Side-chain substitutions in a nanobody against a DUF1858 domain-containing protein

The surface covered by this nanobody was a mostly helical patch on a DUF1858 domain-containing protein from Bacteroidota. It was made largely of aliphatic side chains, with a lysine and a few neutral polar residues among them. All structures and effects on binding described here were computed from predicted complexes, and none was measured.

Target sequence: MSHKLLMITPKTRVGELLEAYPALEQVLIDISPVFAKLKNPVLRRTVAKVATLQQAAIIGNMPVENLVNHLRLAVGQDQMSESAGDEDYLSANPPEWFHNEAILPHFDATVMINRGENPMNEILSHAKRLSGDQIFELVTPFVPAPIIGILKEKGFQVWSLQALGQVKTYIRKCQE

Starting nanobody: EVQLVESGGGLVQAGGSLRLSCVASGIPFSRNLVAWYRQPPGNERDWVATILGGVTFYADSVKGRFTVSRDNAKNTLYLQMNSLEPEDTATYYCWDNDYNIWGQGTLVTVSS

Predicted complex (target, then binder):
């Protein structure tokens, strides 16, 4: 299973997170100095394997929502930086294929993600059911770069727009 | 001098209970990262339980049966062990992360 498919939730284990996103170790330390203990390999093999982000938030004396949102933003920013030269899906201007009148299926994955659930299968199911020039609107709390990568590999056209603490990603089947 | 001294080990029948203690001297346990480990005969040290920032963590093999706690006024770390099994037979050690020190260990033998 690709580590790039890990959606960050309150139930995500710290060890699992750091295997998928090694750069988040420093992000955690920047959030609170208590997380510098993650540099200890003994802690990494023991506590980090069982501790959830919810428990980590207690240790860091912060709301879990703040911790998870900060980590999700960091993953999205990393993908934006890596993709800026090669990917049009984050352009401020809508692509030529985007027509607001064609938006029909809608899925807000925000609640599902915030509960610690992985919406991947639900999202792929909606995308597979698209016909003609229909456009699927996906709402997430951060840029869903792993999902976008999979959709592009499957031949979908993708455009994401970031606004007011949400990301809207528009998905259409590639026209022949 | 900084040292950790474990006590409370002994022989107990399967299904029984023991409470281990670890007293720190020379420095306080206070808010340090502290843990219990065990070494079964002929095997490597295995992690048992940890206290970090007031939150407790347990290895899967002991979760629900063992409870780690601390008494800061007595500078003591505890491990309450219930529903003991022969596989719990080991020398139990306490560990303080900040000083990277171990106690001498206390032997727990669980008989059938």

Numbering runs sequentially along each chain rather than following an antibody scheme. In the starting complex, the binder's CDR2 placed Thr50, Leu52, Val55 and Phe57 over the target surface around Val47 and Ile59. CDR1 Leu33 met target Leu43, and framework Trp47 lay against target Thr46. From CDR3, Trp95 rested on target Val42, Asn97 hydrogen-bonded to target Asn40, and Asp98 formed a salt bridge with target Lys37. Each variant was made from, and compared with, the best design up to that point, called the working design.

1. N97I, in CDR3, was predicted to be advantageous and entered the working design. The asparagine's hydrogen bond to target Asn40 was lost, and the isoleucine only grazed target Asn40 and Val42. A nonpolar side chain may be easier to shield from water here, although such light contacts did not establish the cause.

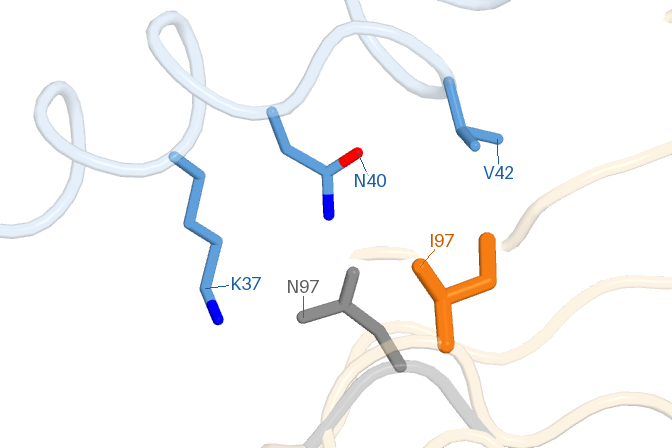
N97I near target Lys37, Asn40 and Val42, with the old side chain gray, the new one orange and target residues blue. Here and below, any dashes link polar atoms that lie close in one sampled model; the text follows the consensus of the predictions, so the two can differ.

2. F57Y, in CDR2, was computed to be strongly unfavorable and was dropped. The phenylalanine had nestled among target Val47, Val50, Ala51, Gln55 and Ile59, whereas the tyrosine variant could not be placed reliably on the target. The added hydroxyl probably found neither room nor a partner in this largely nonpolar site.

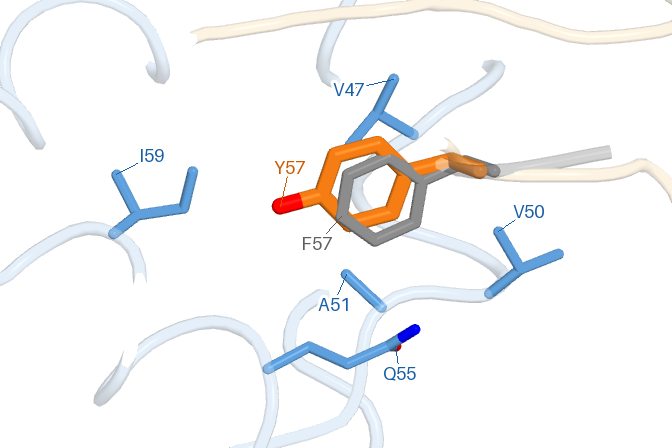
F57Y with target Val47, Val50, Ala51, Gln55 and Ile59.

3. With G53R, also in CDR2, computed binding went up, and the substitution was kept. Glycine had made no lasting contact, but arginine lay along target Val34 and Ile59 and hydrogen-bonded to the Ile59 backbone. Its aliphatic stem and polar tip appeared to suit a spot offering both hydrophobic surface and an accessible backbone carbonyl.

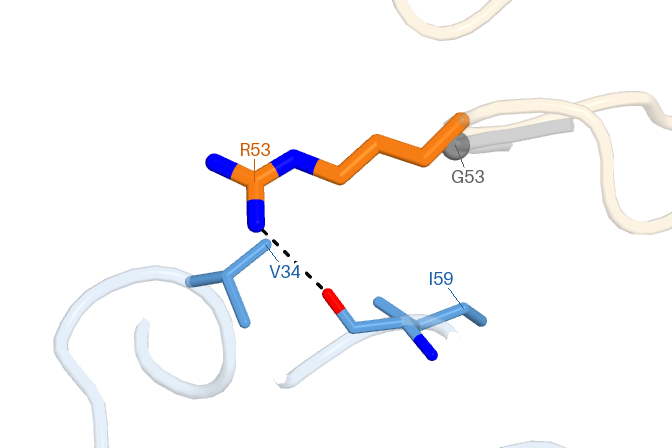
G53R beside target Val34 and Ile59.

4. V55A, in CDR2, was predicted to be damaging, so valine stayed. It had touched target Gln55, Ile58 and Ile59, of which alanine reached only Ile59. A new hydrogen bond from the backbone of binder Thr56 to target Gln55 apparently did not repay the lost packing.

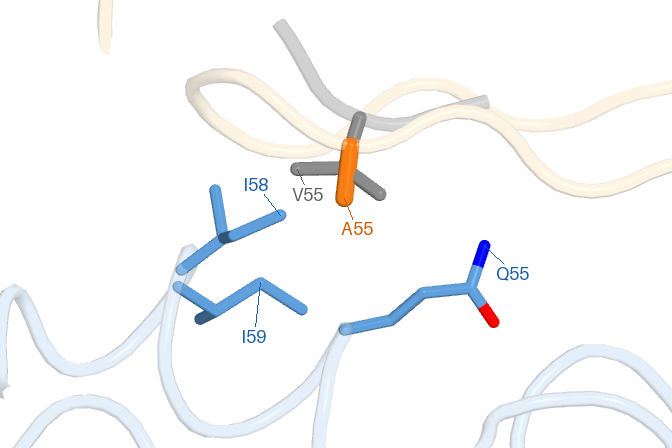
V55A with target Gln55, Ile58 and Ile59.

5. Computed binding went down sharply with F57L, which was discarded. Leucine retained the ring's contacts with target Val47, Val50 and Ala51 but fell short of Gln55 and Ile59. Elsewhere, binder Leu33 gained contact with target Lys37, and binder Ile97 with target Asn40 and Leu43, without rescuing the variant. Hydrophobicity alone seemed insufficient at this position, and the breadth of the ring probably mattered too.

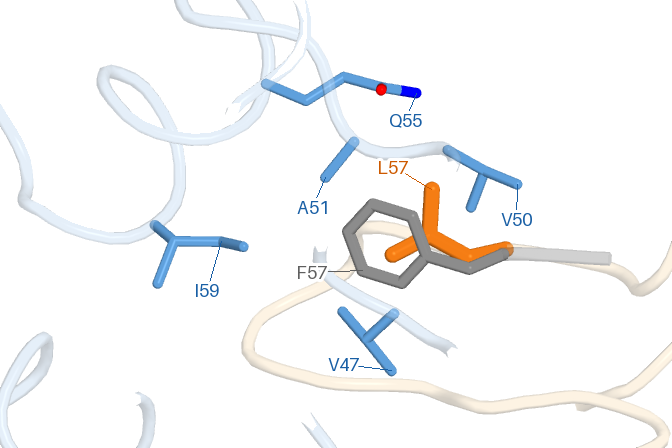
F57L with target Val47, Val50, Ala51, Gln55 and Ile59.

6. L52I, in CDR2, was predicted to be tolerated, with essentially no change, and the working design kept leucine. Both isomers touched target Ile59, but isoleucine exchanged a contact with target Lys37 for one with Val47. Moving the branch point seemed to make an even trade.

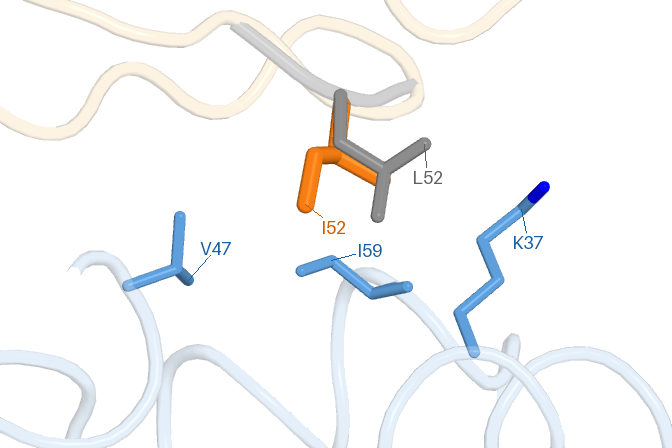
L52I among target Lys37, Val47 and Ile59.

7. T56S left computed binding about level and was not adopted. Threonine and serine alike only brushed target Gln55, suggesting that the methyl group at this CDR2 position contributed little.

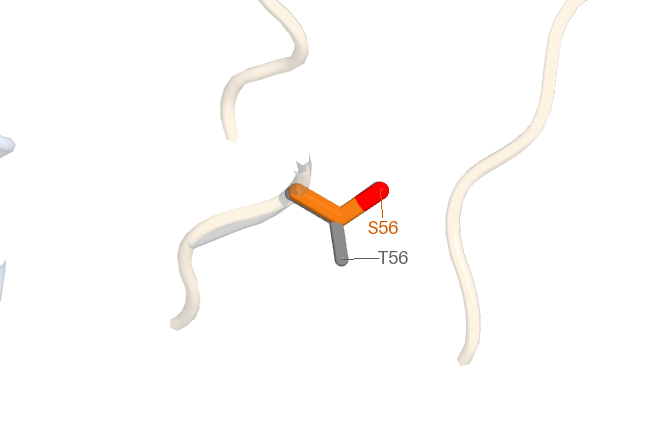
T56S, with no target residue near enough to be drawn.

8. F57N was predicted to be severely damaging, and phenylalanine remained. With a small amide replacing the ring that had spanned target Val47 to Ile59, no dependable binding arrangement emerged. Asparagine would cover less of this surface and be costlier to take out of water.

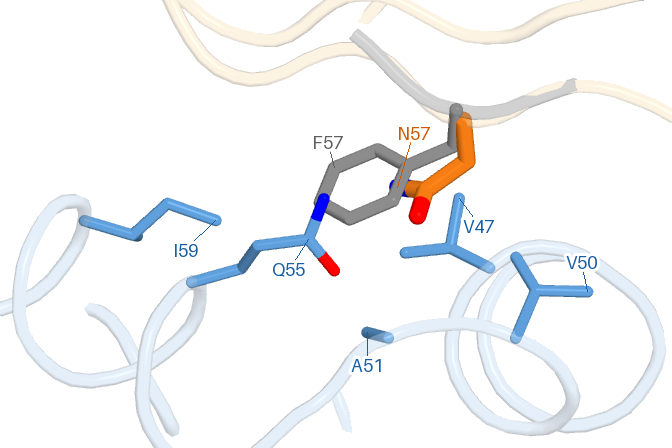
F57N superposed on the earlier design's pose, with target Val47, Val50, Ala51, Gln55 and Ile59.

9. F57S was computed to be highly unfavorable and was set aside. The nanobody's position became uncertain, so no contacts could be assigned to the serine. It was presumably too short and too polar to replace the ring against the target's aliphatic side chains.

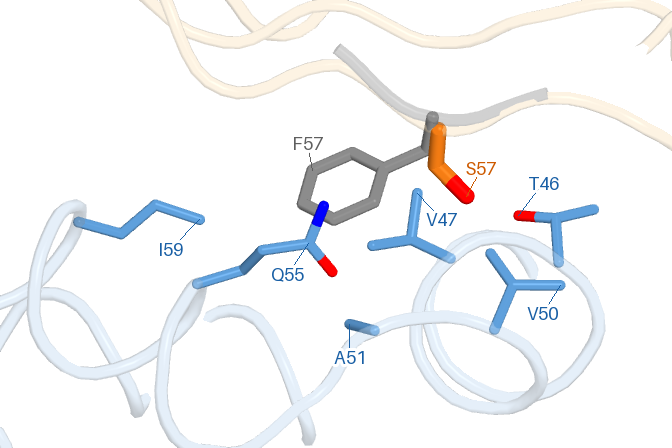
F57S laid onto the earlier design's pose, with target Thr46, Val47, Val50, Ala51, Gln55 and Ile59.

10. With W95R/D98S, in CDR3, computed binding went down steeply, and neither substitution was kept. The pair removed both the indole that had rested on target Val42 and the carboxylate paired with target Lys37, and the complex was no longer well defined. Lost packing, the lost salt bridge or a more positive loop near that lysine could each have contributed, but this variant could not separate them.

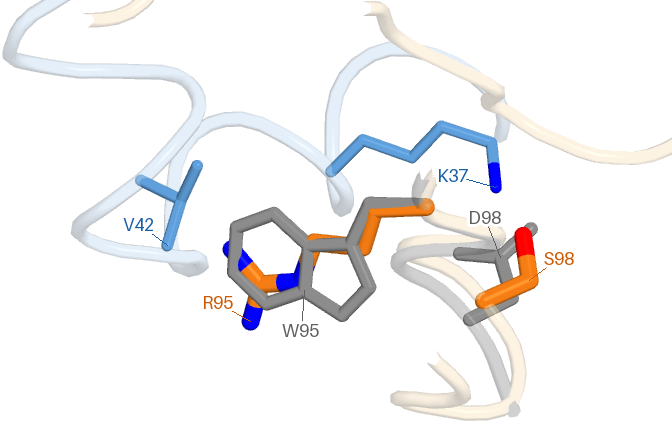
W95R/D98S superposed on the earlier design's pose, with target Lys37 and Val42.

11. F57Q was predicted to be very damaging and was rejected. The ring's contacts around target Val47 and Ile59 gave way to an uncertain placement of the binder. Glutamine's extra methylene relative to asparagine was no remedy, consistent with a need for a broad nonpolar face.

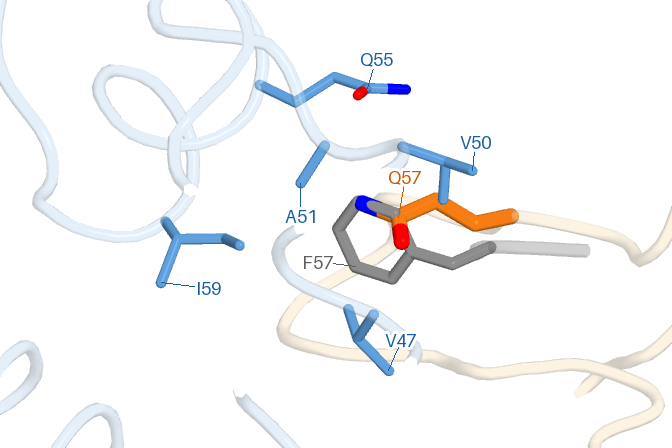
F57Q with target Val47, Val50, Ala51, Gln55 and Ile59.

12. For F57E, computed binding went down by a wide margin, leaving the working design unchanged. No trustworthy orientation was found. None of the target residues around the ring could offer a positive charge, so burying a carboxylate there was probably costly.

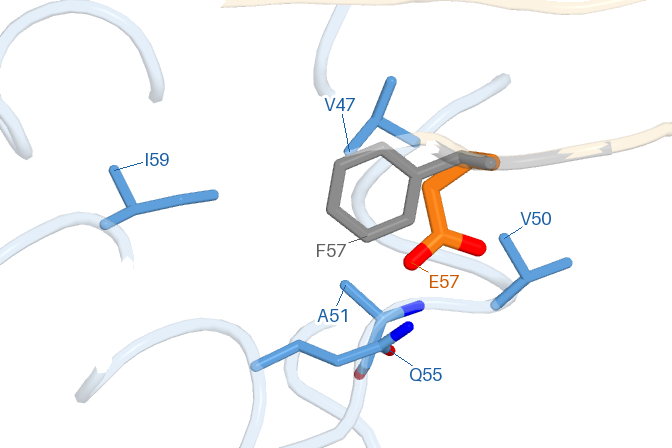
F57E laid onto the earlier design's pose, with target Val47, Val50, Ala51, Gln55 and Ile59.

13. R53A/F57S was computed to be strongly unfavorable and was not carried forward. Binder Ala53 still touched target Ile59 but lacked the arginine's hydrogen bond and its contact with target Val34. Binder Ser57 left the ring's site for target Thr46, contacting it and hydrogen-bonding to its backbone. The nanobody shifted: its Thr50 met target Thr46, its Leu52 and Val55 met target Val47, and its Val55 released target Ile58 and Ile59. F57S alone had already been very damaging, so the share due to R53A remained unclear.

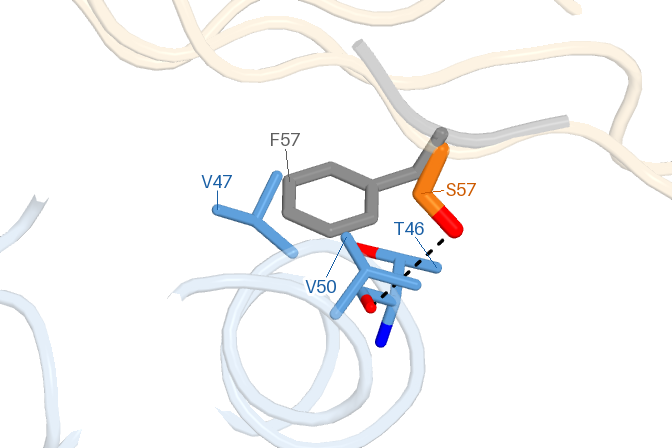
F57S with the old binder laid onto the new pose, showing target Thr46, Val47 and Val50.

14. R31M/N32D, in CDR1, was computed to be favorable, and both substitutions joined the working design. Neither position held a persistent contact with the target before or after, so the contacts did not explain the gain. A more negative loop might have suited the neighborhood of target Lys37, but neither substitution could be credited individually.

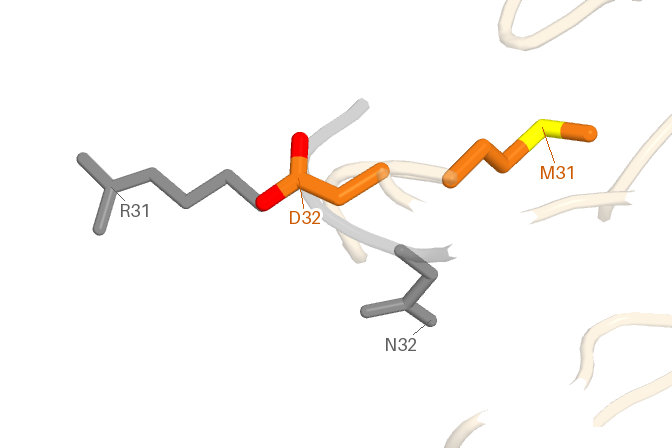
R31M/N32D with the old binder laid onto the new pose and no target residue close enough to be drawn.

15. V55H was predicted to be severely damaging and was dropped. Histidine kept the valine's contact with target Ile59 but lost Gln55 and Ile58, and binder Arg53 lost its hydrogen bond to the target backbone. Binder Asp32 gained packing and a salt bridge with target Lys37, and binder Trp47 reached target Val47, but these did not compensate. The larger, more polar ring probably fitted poorly and disturbed its CDR2 neighbors.

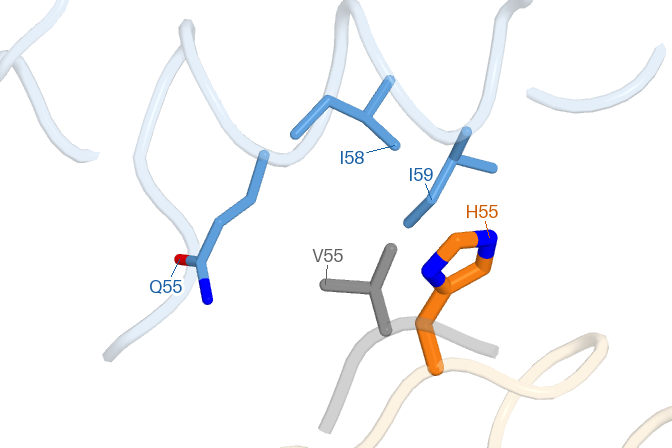
V55H beside target Gln55, Ile58 and Ile59.

16. With V55L, computed binding went down, and valine was retained. Leucine touched target Gln55, Ile58 and Ile59 just as valine had, so the contacts offered no explanation. Taken with the alanine and histidine variants, the result suggested a preference for valine's compact, beta-branched shape.

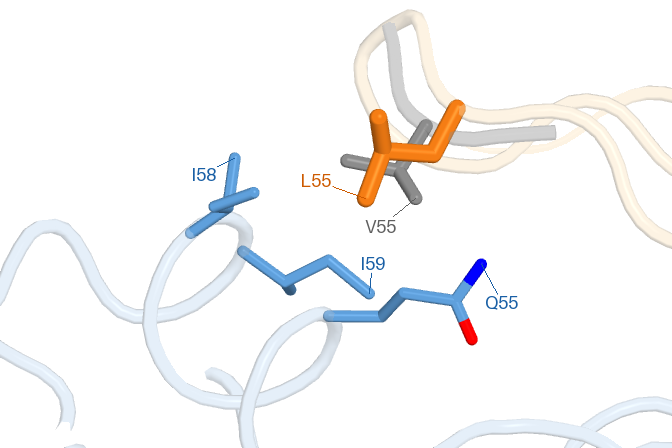
V55L beside target Gln55, Ile58 and Ile59.

The best design overall was variant 14, which carried R31M/N32D/G53R/N97I. It was predicted to bind far better than the starting nanobody, and its interface was modelled with confidence.

Final nanobody: EVQLVESGGGLVQAGGSLRLSCVASGIPFSMDLVAWYRQPPGNERDWVATILRGVTFYADSVKGRFTVSRDNAKNTLYLQMNSLEPEDTATYYCWDIDYNIWGQGTLVTVSS

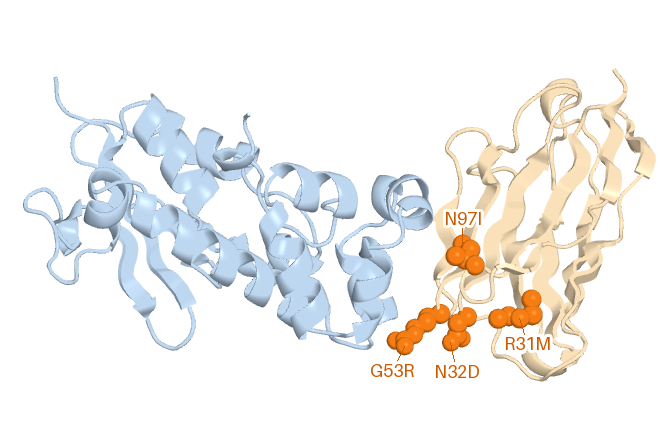
The whole final complex, with the target pale blue, the binder pale orange and the side chains that differ from the start as orange spheres.

Against this target, the predictions favored an interface built on closely fitted nonpolar side chains in CDR2. Binder position 57 called for phenylalanine against target Val47, Val50, Ala51, Gln55 and Ile59, and even tyrosine and leucine were poor replacements. Binder position 55 did best with valine against target Ile58 and Ile59. Arginine at binder position 53 extended the interface to target Val34 and the Ile59 backbone, while binder positions 52 and 56 each accepted a conservative substitution.

Outside CDR2, the predictions favored Ile97 and the pair Met31 and Asp32 in the binder, for less evident reasons. They also supported keeping binder Trp95 on target Val42 and binder Asp98 opposite target Lys37, although these were only ever replaced together. The changes they argued against were that joint replacement, any polar, charged or smaller substitute for the binder's Phe57, and either shrinking or enlarging its Val55.